The target is an L,D-transpeptidase catalytic domain-containing protein from Ligilactobacillus, and the sequence used may cover only one of its domains. The site combines a helix near the N-terminus with a patch of strands and adjoining loops. The binder is a 68-residue minibinder. All structures and binding outcomes here are predictions, with no affinity measurements behind them.

Target sequence: MVSLNKLRSYATQIANPTHKTAANKNNNHQKQDTHTTTSNSVVDWRGPSENKPYPDVNKYPNMWVKVSTTDRRVYLMDGKKVLYTMLCSPGAKGQETPKGTFEIQPERGDNFFNQGSGEGANYWVSFKDHGIYLFHSVPVDKDGNYNEQEAKELGKSSNSHGCVRLSVSDAKWFYKNIKTGTKVVIE

Starting binder: MSEEALRLLEELIRVLERYERDRDRDRDRDRDRDRDRDRDRARELYRELTPNIPVPVLLPYFMQMQPF

Predicted structure:
């Protein structure tokens, strides 16, 4: 975690601006465990949710995203047609994922990590309040390893603080391919 | 920039400092509710500040408190 001194300096500068410097970089050391699952009855939280290719977003310029908090699914839509279905875990009771119509915002990143909780996530994409509500992967720890106990709940539990958790593959695809401005409807 | 926005920014800095300090203390697990309350306050402050302060300035610090 980078020191807060630069944020304090920003507060001083907006009273008396002289110079500004982009400063805070969150570098993580990421270690991937490539063990494949040995149980066929559990959720494959590493892999794609369907056994078919992801849709080509360039073929579907009006693609939109539907999140069903009751189904615990994300649907990639073209009009009324479902192109692809992803498992998801939305917000827990009392911390519900906001319902309504939103758009994918410009803010996204490879990872974030919360030092206080000791957990973070990969492949995040904002849909509301510029980084407060996100699509992202199942959670990771400080070493970049996925939290398997929470990951096994993907699609079975609503257990986030309001963000939409996706499998690793689905989150990565979403991060790399879903464009800023894409409509998001959360029901 | 308004005086209200500066006051909110200073409060956000205090919340971030407290959050970071509580992580590094004796690891007294009895204070999970205090940590959650600080995180919720940081979200409120961030939301109120982004109309007045560019998002790239605040985002790196806020993401360190982002709930998963």
């Amino acid at each position: 975690m980078v020191s807060l001194n630069k944020l304090r300096s920003y507060a001083t500068q907006i009273a008396n601006p002289t110079h500004k410097t982009a400063a805070n970089k969150n570098n993580n050391h990421q270690k991937q465990d490539t063990h494949t699952t040995t149980s066929n009855s559990v959720v494959d939280w590493r892999g794609p949710s369907e056994n078919k290719p992801y849709p080509d977003v360039n073929k579907y310029p009006n693609m939109w995203v539907k999140v069903s908090t009751t189904d615990r699914r994300v649907y990639l839509m073209d009009g009324k047609k479902v192109l692809y279905t992803m498992l998801c875990s939305p917000g827990a009771k009392g911390q519900e994922t906001p319902k309504g119509t939103f758009e994918i915002q410009p803010e996204r990143g490879d990872n974030f990590f919360n030092q206080g909780s000791g957990e973070g996530a990969n492949y995040w994409v904002s849909f509301k309040d510029h980084g407060i509500y996100l699509f992202h992967s199942v959670p990771v720890d400080k070493d970049g390893n996925y939290n398997e106990q929470e990951a096994k709940e993907l699609g079975k539990s609503s257990n986030s603080h309001g963000c939409v958790r996706l499998s690793v593959s689905d989150a990565k695809w979403f991060y790399k391919n879903i464009k800023t401005g894409t409509k998001v409807v959360i029901e | 920039m308004s005086e209200e926005a500066l006051r909110l920014l200073e409060e956000l800095i205090r919340v971030l400092e407290r959050y970071e300090r509580d992580r590094d203390r004796d690891r007294d697990r009895d204070r999970d509710r205090d940590r959650d309350r600080d995180r919720d306050r940081a979200r409120e402050l961030y939301r109120e500040l982004t109309p007045n302060i560019p998002v790239p300035v605040l985002l790196p610090y806020f993401m360190q408190m982002q709930p998963f």

In the starting model, the binder's first helix lies against target L4, L7, R8, A11 and I14. Its second helix reaches target D129, H130 and I132, while its third helix and tail run past target F112, W124 and H161. Each trial is compared with the reference, the best design up to that point. Mutations always refer to the binder.

## Trial 1: Q66R

Q66R is predicted to weaken binding greatly. In the binder's tail, Q66 rests against target F112, I132 and L134 and hydrogen-bonds to N114 and the backbone of G131 and I132. Arginine adds length and charge in this partly hydrophobic setting, but the variant cannot be placed reliably, so the cause is unresolved.

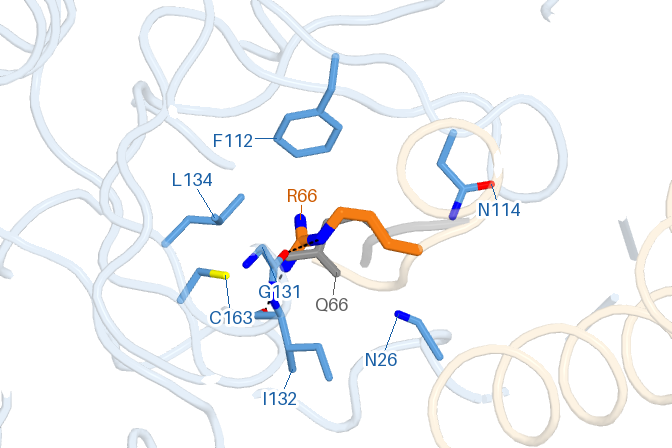
Q66R near target F112, N114, G131, I132 and L134, with the old side chain in gray, the new one in orange and target residues in blue. Each close-up shows one of several predicted models, with close polar atoms joined by dashes; the discussion ignores those that don't recur across predictions.

## Trial 2: M65F and P67L

M65F with P67L scores below the reference. M65, at the end of the binder's third helix, makes a backbone hydrogen bond to target N114, and P67 touches target H161. Added bulk or the loss of proline's rigidity could disturb the tail, but the binding geometry is uncertain and neither mutation is isolated.

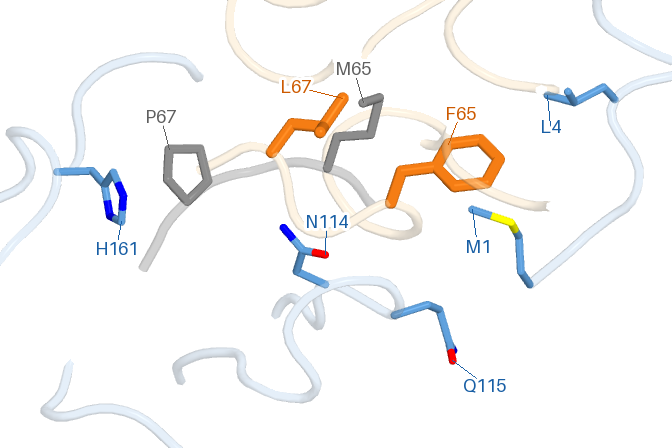
M65F and P67L overlaid on the earlier design's pose, near target L4, N114, Q115 and H161.

## Trial 3: M65Y and Q66F

The calculation disfavors M65Y with Q66F. Phenylalanine lacks the polar side-chain groups with which Q66 can bond to the backbone of target G131 and I132, and tyrosine enlarges the neighboring position. Either change might be responsible, and no dependable complex emerges to distinguish them.

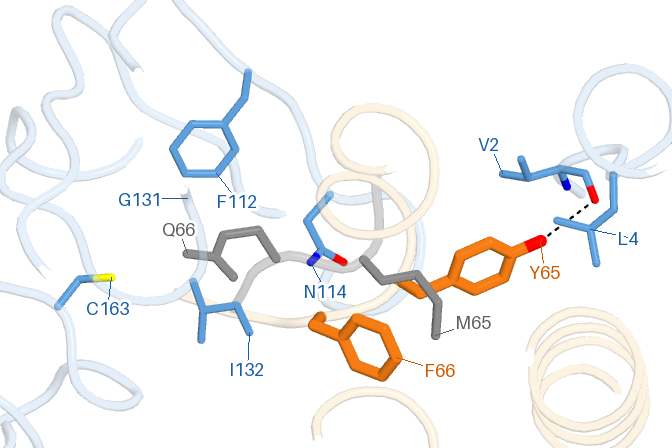
M65Y and Q66F near target L4, F112, N114, G131 and I132.

## Trial 4: F68M

F68M is predicted to strengthen binding. The binder's terminal phenylalanine lies against target S117 and E119. Methionine keeps the E119 contact and reaches target F112, G120, A121 and P139, while its backbone still bonds to H161 and R165. The flexible chain appears to fit this recess better than a rigid ring, although binder Q66 loses its packing against target I132. F68M is carried forward.

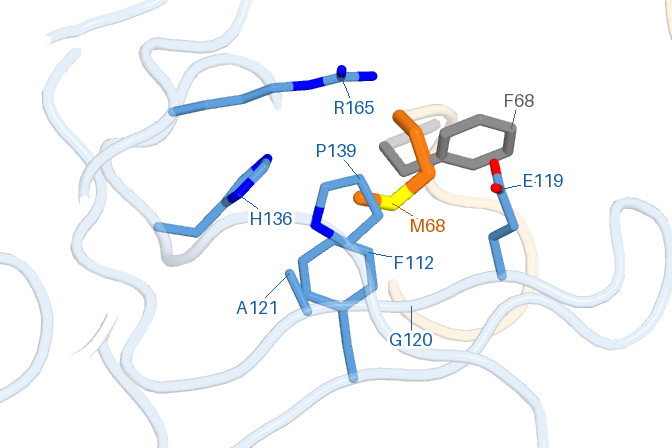
F68M among target F112, E119, G120, A121 and P139.

## Trial 5: M63L

M63L scores far below the reference. M63, in the binder's third helix, sits against the rings of target F112 and W124. Leucine is also hydrophobic but is shorter and branched, so shape may matter here. The variant's placement is too uncertain to confirm this.

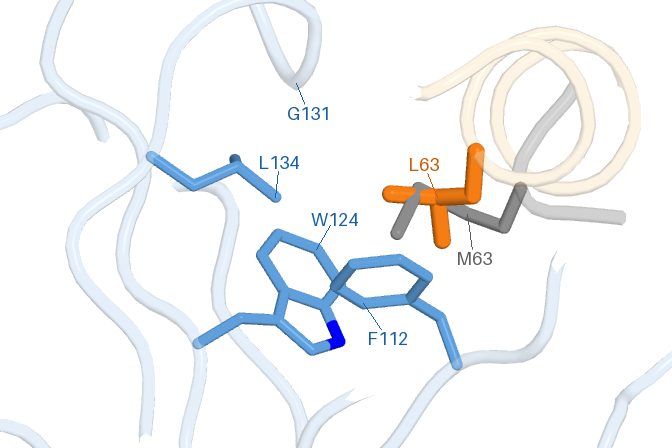
M63L beside target F112 and W124.

## Trial 6: Q66R

Q66R, now in the M68 background, has a strongly negative predicted effect. Arginine retains the contacts with target F112, L134, N114 and G131 and adds W124, but loses the hydrogen bond to the I132 backbone. Elsewhere, binder Y19 and R23 lose contacts with target N114, G116 and Q115, and binder R47 approaches the like-charged target K128. The longer side chain seems to be accommodated at the expense of the surrounding interface.

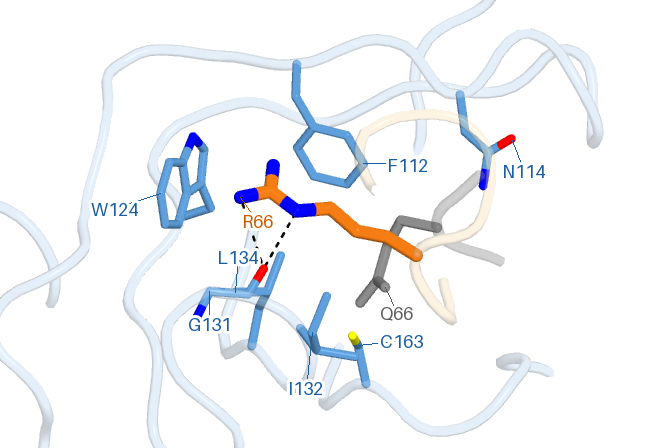
Q66R among target F112, N114, W124, G131 and L134.

## Trial 7: F62W and Q66R

F62W with Q66R is strongly favored by the calculation. In the binder's third helix, W62 keeps the phenylalanine's contact with target I132 and adds a hydrogen bond to the G131 backbone, which its indole NH makes possible. R66 now bonds to the backbone of both G131 and I132, as glutamine does.

Because Q66R alone scores far below the same reference, the gain depends on W62. Tryptophan may steady this region so that arginine fits, but F62W is not tested alone, and whether arginine adds anything is unknown. Both mutations enter the reference.

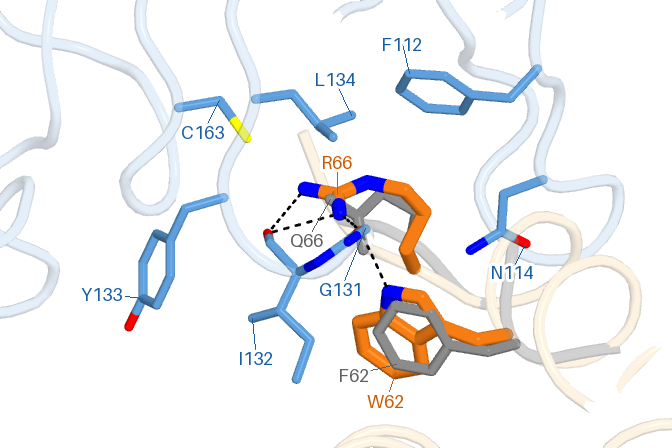
F62W and Q66R near target F112, G131, I132 and L134.

## Trial 8: M63L

M63L, repeated on the updated reference, is expected to hurt binding severely. Leucine still touches target F112 and W124, but binder M68 loses its backbone hydrogen bond to target R165. The contacts explain little of so large a drop, though the branched side chain may seat the helix and tail less well.

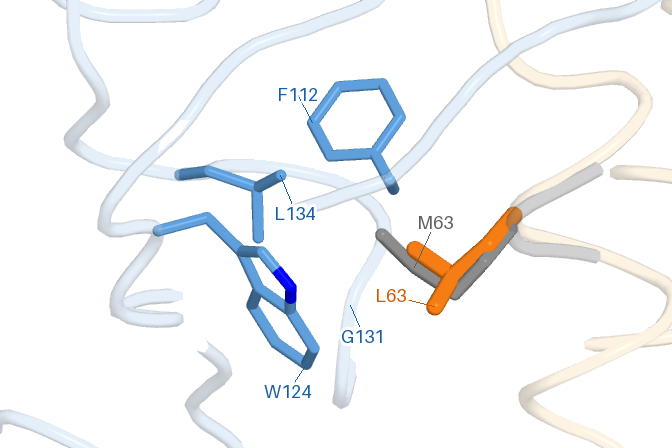
M63L with target F112, W124, G131 and L134.

## Trial 9: I13A

The predicted effect of I13A is strongly negative. I13, in the binder's first helix, is in contact with target L7 and R8. Alanine probably leaves a hydrophobic gap between the helices, although the calculation yields no trustworthy arrangement to inspect.

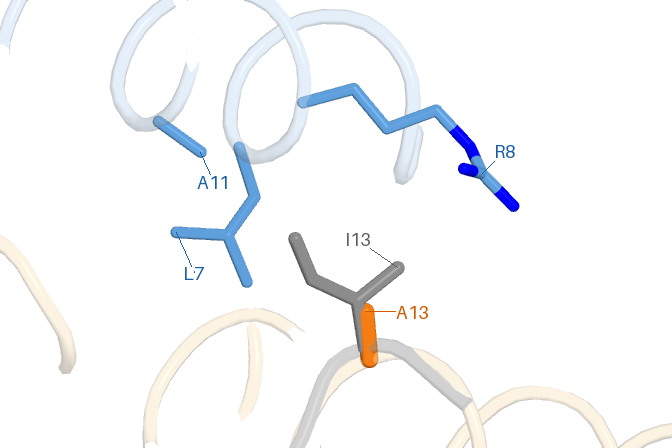
I13A overlaid on the earlier design's pose, facing target L7, R8 and A11.

## Trial 10: Y19R

Y19R is heavily disfavored by the calculation. Y19, late in the binder's first helix, hydrogen-bonds to target N114. Arginine can also donate hydrogen bonds, so the rigid ring and the placement of its hydroxyl may be what matter. This remains tentative because the variant has no well-defined binding mode.

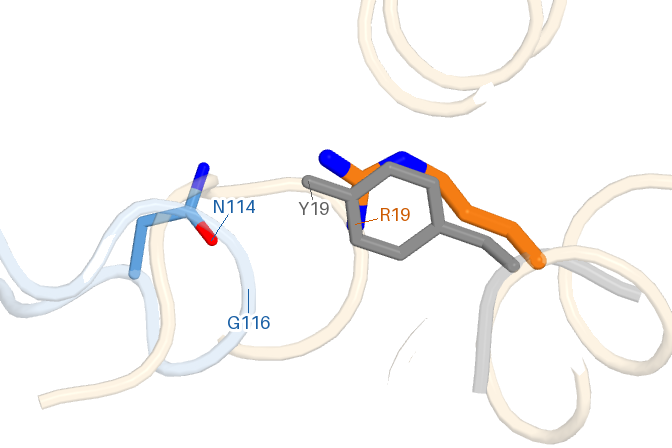
Y19R overlaid on the earlier design's pose, near target N114 and G116.

## Trial 11: P51K

P51K scores above the reference. Neither residue makes a lasting target contact from this position in the binder's second helix. Elsewhere, binder Y19 switches its hydrogen bond from target N114 to E119, and binder E20 and R23 gain packing and a hydrogen bond, respectively, at target G116. Binder R23 and Y46 lose packing against target Q115 and H130. The effect is presumably indirect, perhaps because removing proline relaxes the helix. P51K is retained.

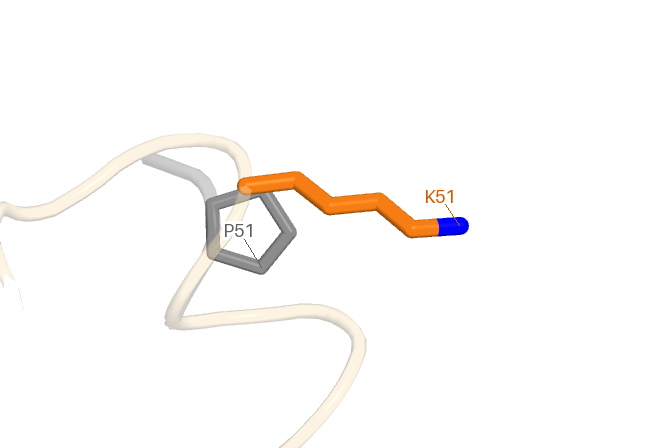
P51K, with no target residue close enough to be drawn.

## Trial 12: R23K

R23K scores about level with the reference. Lysine, in the loop after the binder's first helix, loses arginine's hydrogen bond to the backbone of target G116 but stays against G116 and S117. Binder L12 gains contact with target L7, and binder Q64 bonds to target K6, which may compensate. The reference keeps R23.

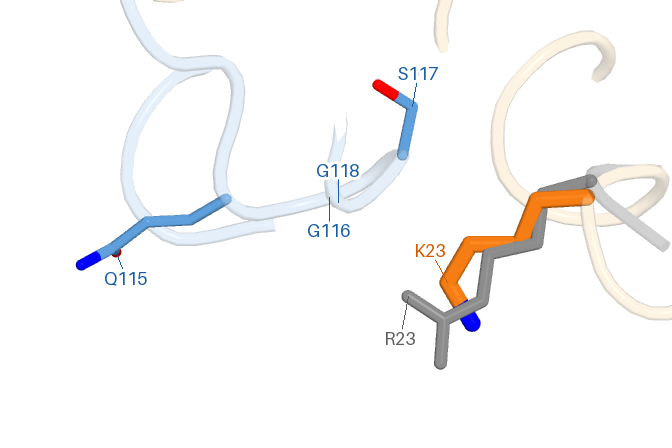
R23K beside target Q115, G116 and S117.

## Trial 13: E17D

The predicted effect of E17D is neutral. The shorter aspartate in the binder's first helix still touches target L4 but no longer forms the salt bridge with R8. That bridge apparently contributes little, as is common for charge pairs near solvent. E17 stays.

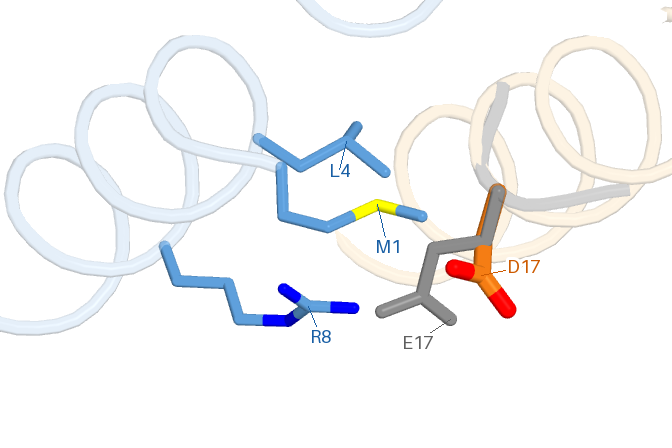
E17D near target L4 and R8.

## Trial 14: Y19G and R47K

Together, Y19G and R47K are predicted to weaken binding sharply. Glycine removes the side chain that meets target S117 and E119, and it tends to destabilize helices. Lysine keeps the charge of R47, which pairs with target D129 and touches I132 from the binder's second helix. Trial 10 makes the loss of tyrosine a plausible cause, but the complex is poorly defined and the two effects cannot be separated.

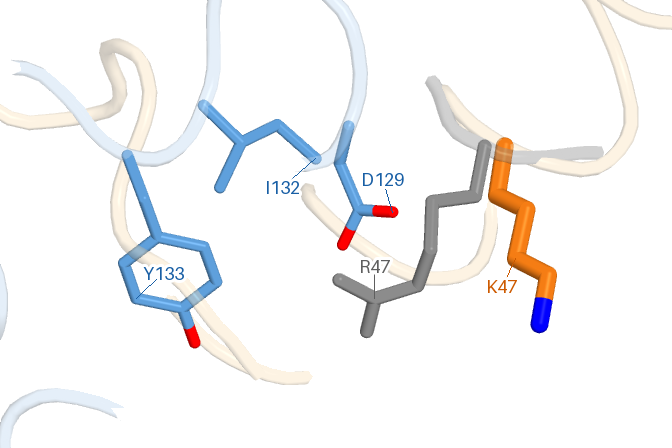
R47K overlaid on the earlier design's pose, near target D129, I132 and Y133.

## Trial 15: R66P

R66P scores far below the reference. Proline has neither a backbone NH nor a polar side chain, so it is poorly equipped to reproduce the bonds from R66 to target N114, G131 and I132. It may also bend the binder's tail, though no reliable structure is obtained.

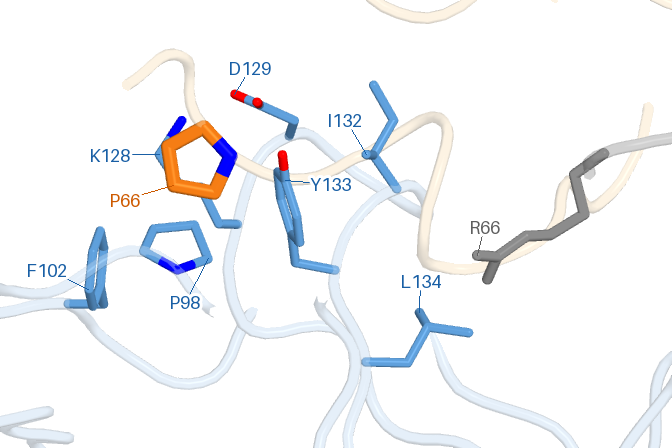
R66P overlaid on the earlier design's pose, near target D129, I132, Y133 and L134.

## Trial 16: M63F

M63F is expected to hurt binding greatly. Phenylalanine keeps target F112 and W124 as partners, adds G131 and L134, and makes a backbone hydrogen bond to N114. However, binder Y19 loses its bond to target E119, and binder D36 and R39 lose target Q95. The ring seems to shift the binder, gaining local contacts at the cost of distant ones. With the leucine results, this suggests a need for methionine's slender, flexible shape.

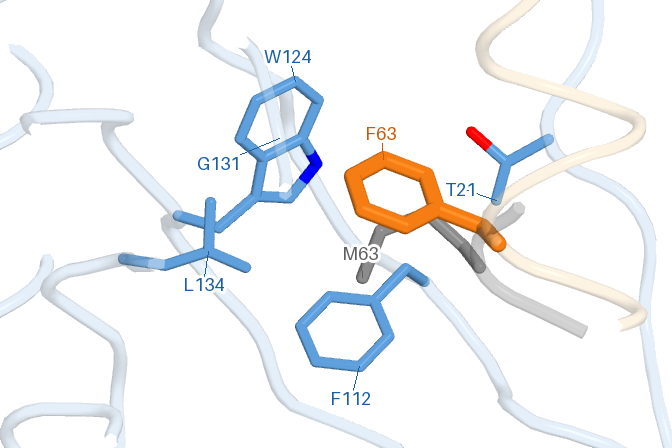
M63F among target F112, W124, G131 and L134.

## Trial 17: E20S

E20S leaves predicted binding essentially unchanged. Serine, in the binder's first helix, keeps the contact with target G116, while binder Y61 loses contact with target Y10. Glutamate's length and charge appear dispensable here. The reference keeps E20.

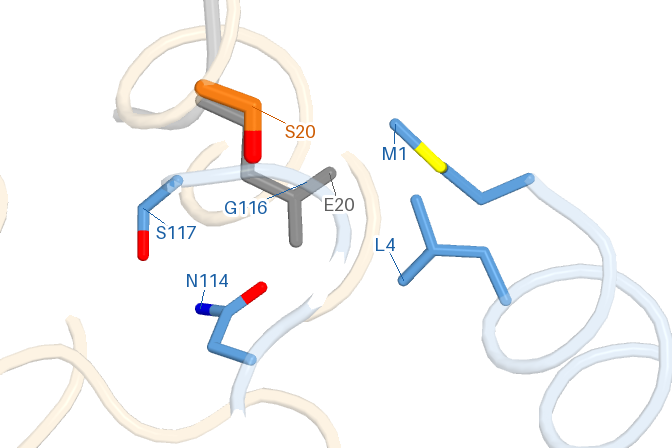
E20S near target N114, G116 and S117.

## Final design and target preferences

The best design is the reference from trial 11, carrying P51K, F62W, Q66R and F68M. It scores far above the start, and its interface is predicted with confidence.

Final binder: MSEEALRLLEELIRVLERYERDRDRDRDRDRDRDRDRDRDRARELYRELTKNIPVPVLLPYWMQMRPM

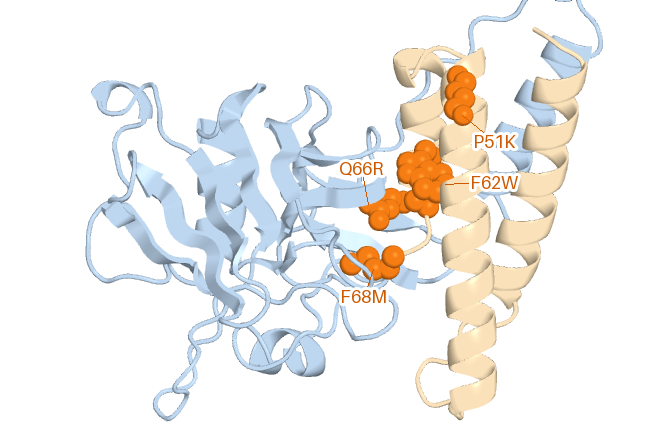
The final complex, with the target in pale blue, the binder in pale orange and side chains that differ from the start as orange spheres.

The predictions favor a closely fitted third helix and tail. Binder position 63 prefers methionine against target F112 and W124, and position 68 prefers methionine to phenylalanine near F112, G120 and P139. The backbone of target G131 and I132 appears to want hydrogen-bond donors, supplied by binder W62 and R66, with arginine favored only alongside tryptophan.

In the binder's first helix, the calculation favors a substantial hydrophobic side chain at 13, facing target L7 and R8, and tyrosine at 19, near target S117 and E119. Away from the interface, lysine is preferred to proline at 51. Binder positions 17, 20 and 23 tolerate the polar replacements tried.

The changes to avoid, by these predictions, are leucine or phenylalanine at 63, alanine at 13, arginine at 19, proline at 66, and R66 without W62. Aromatic residues at 65 and 66, leucine at 67, glycine at 19 and lysine at 47 occur only in disfavored pairs, so their individual effects remain open.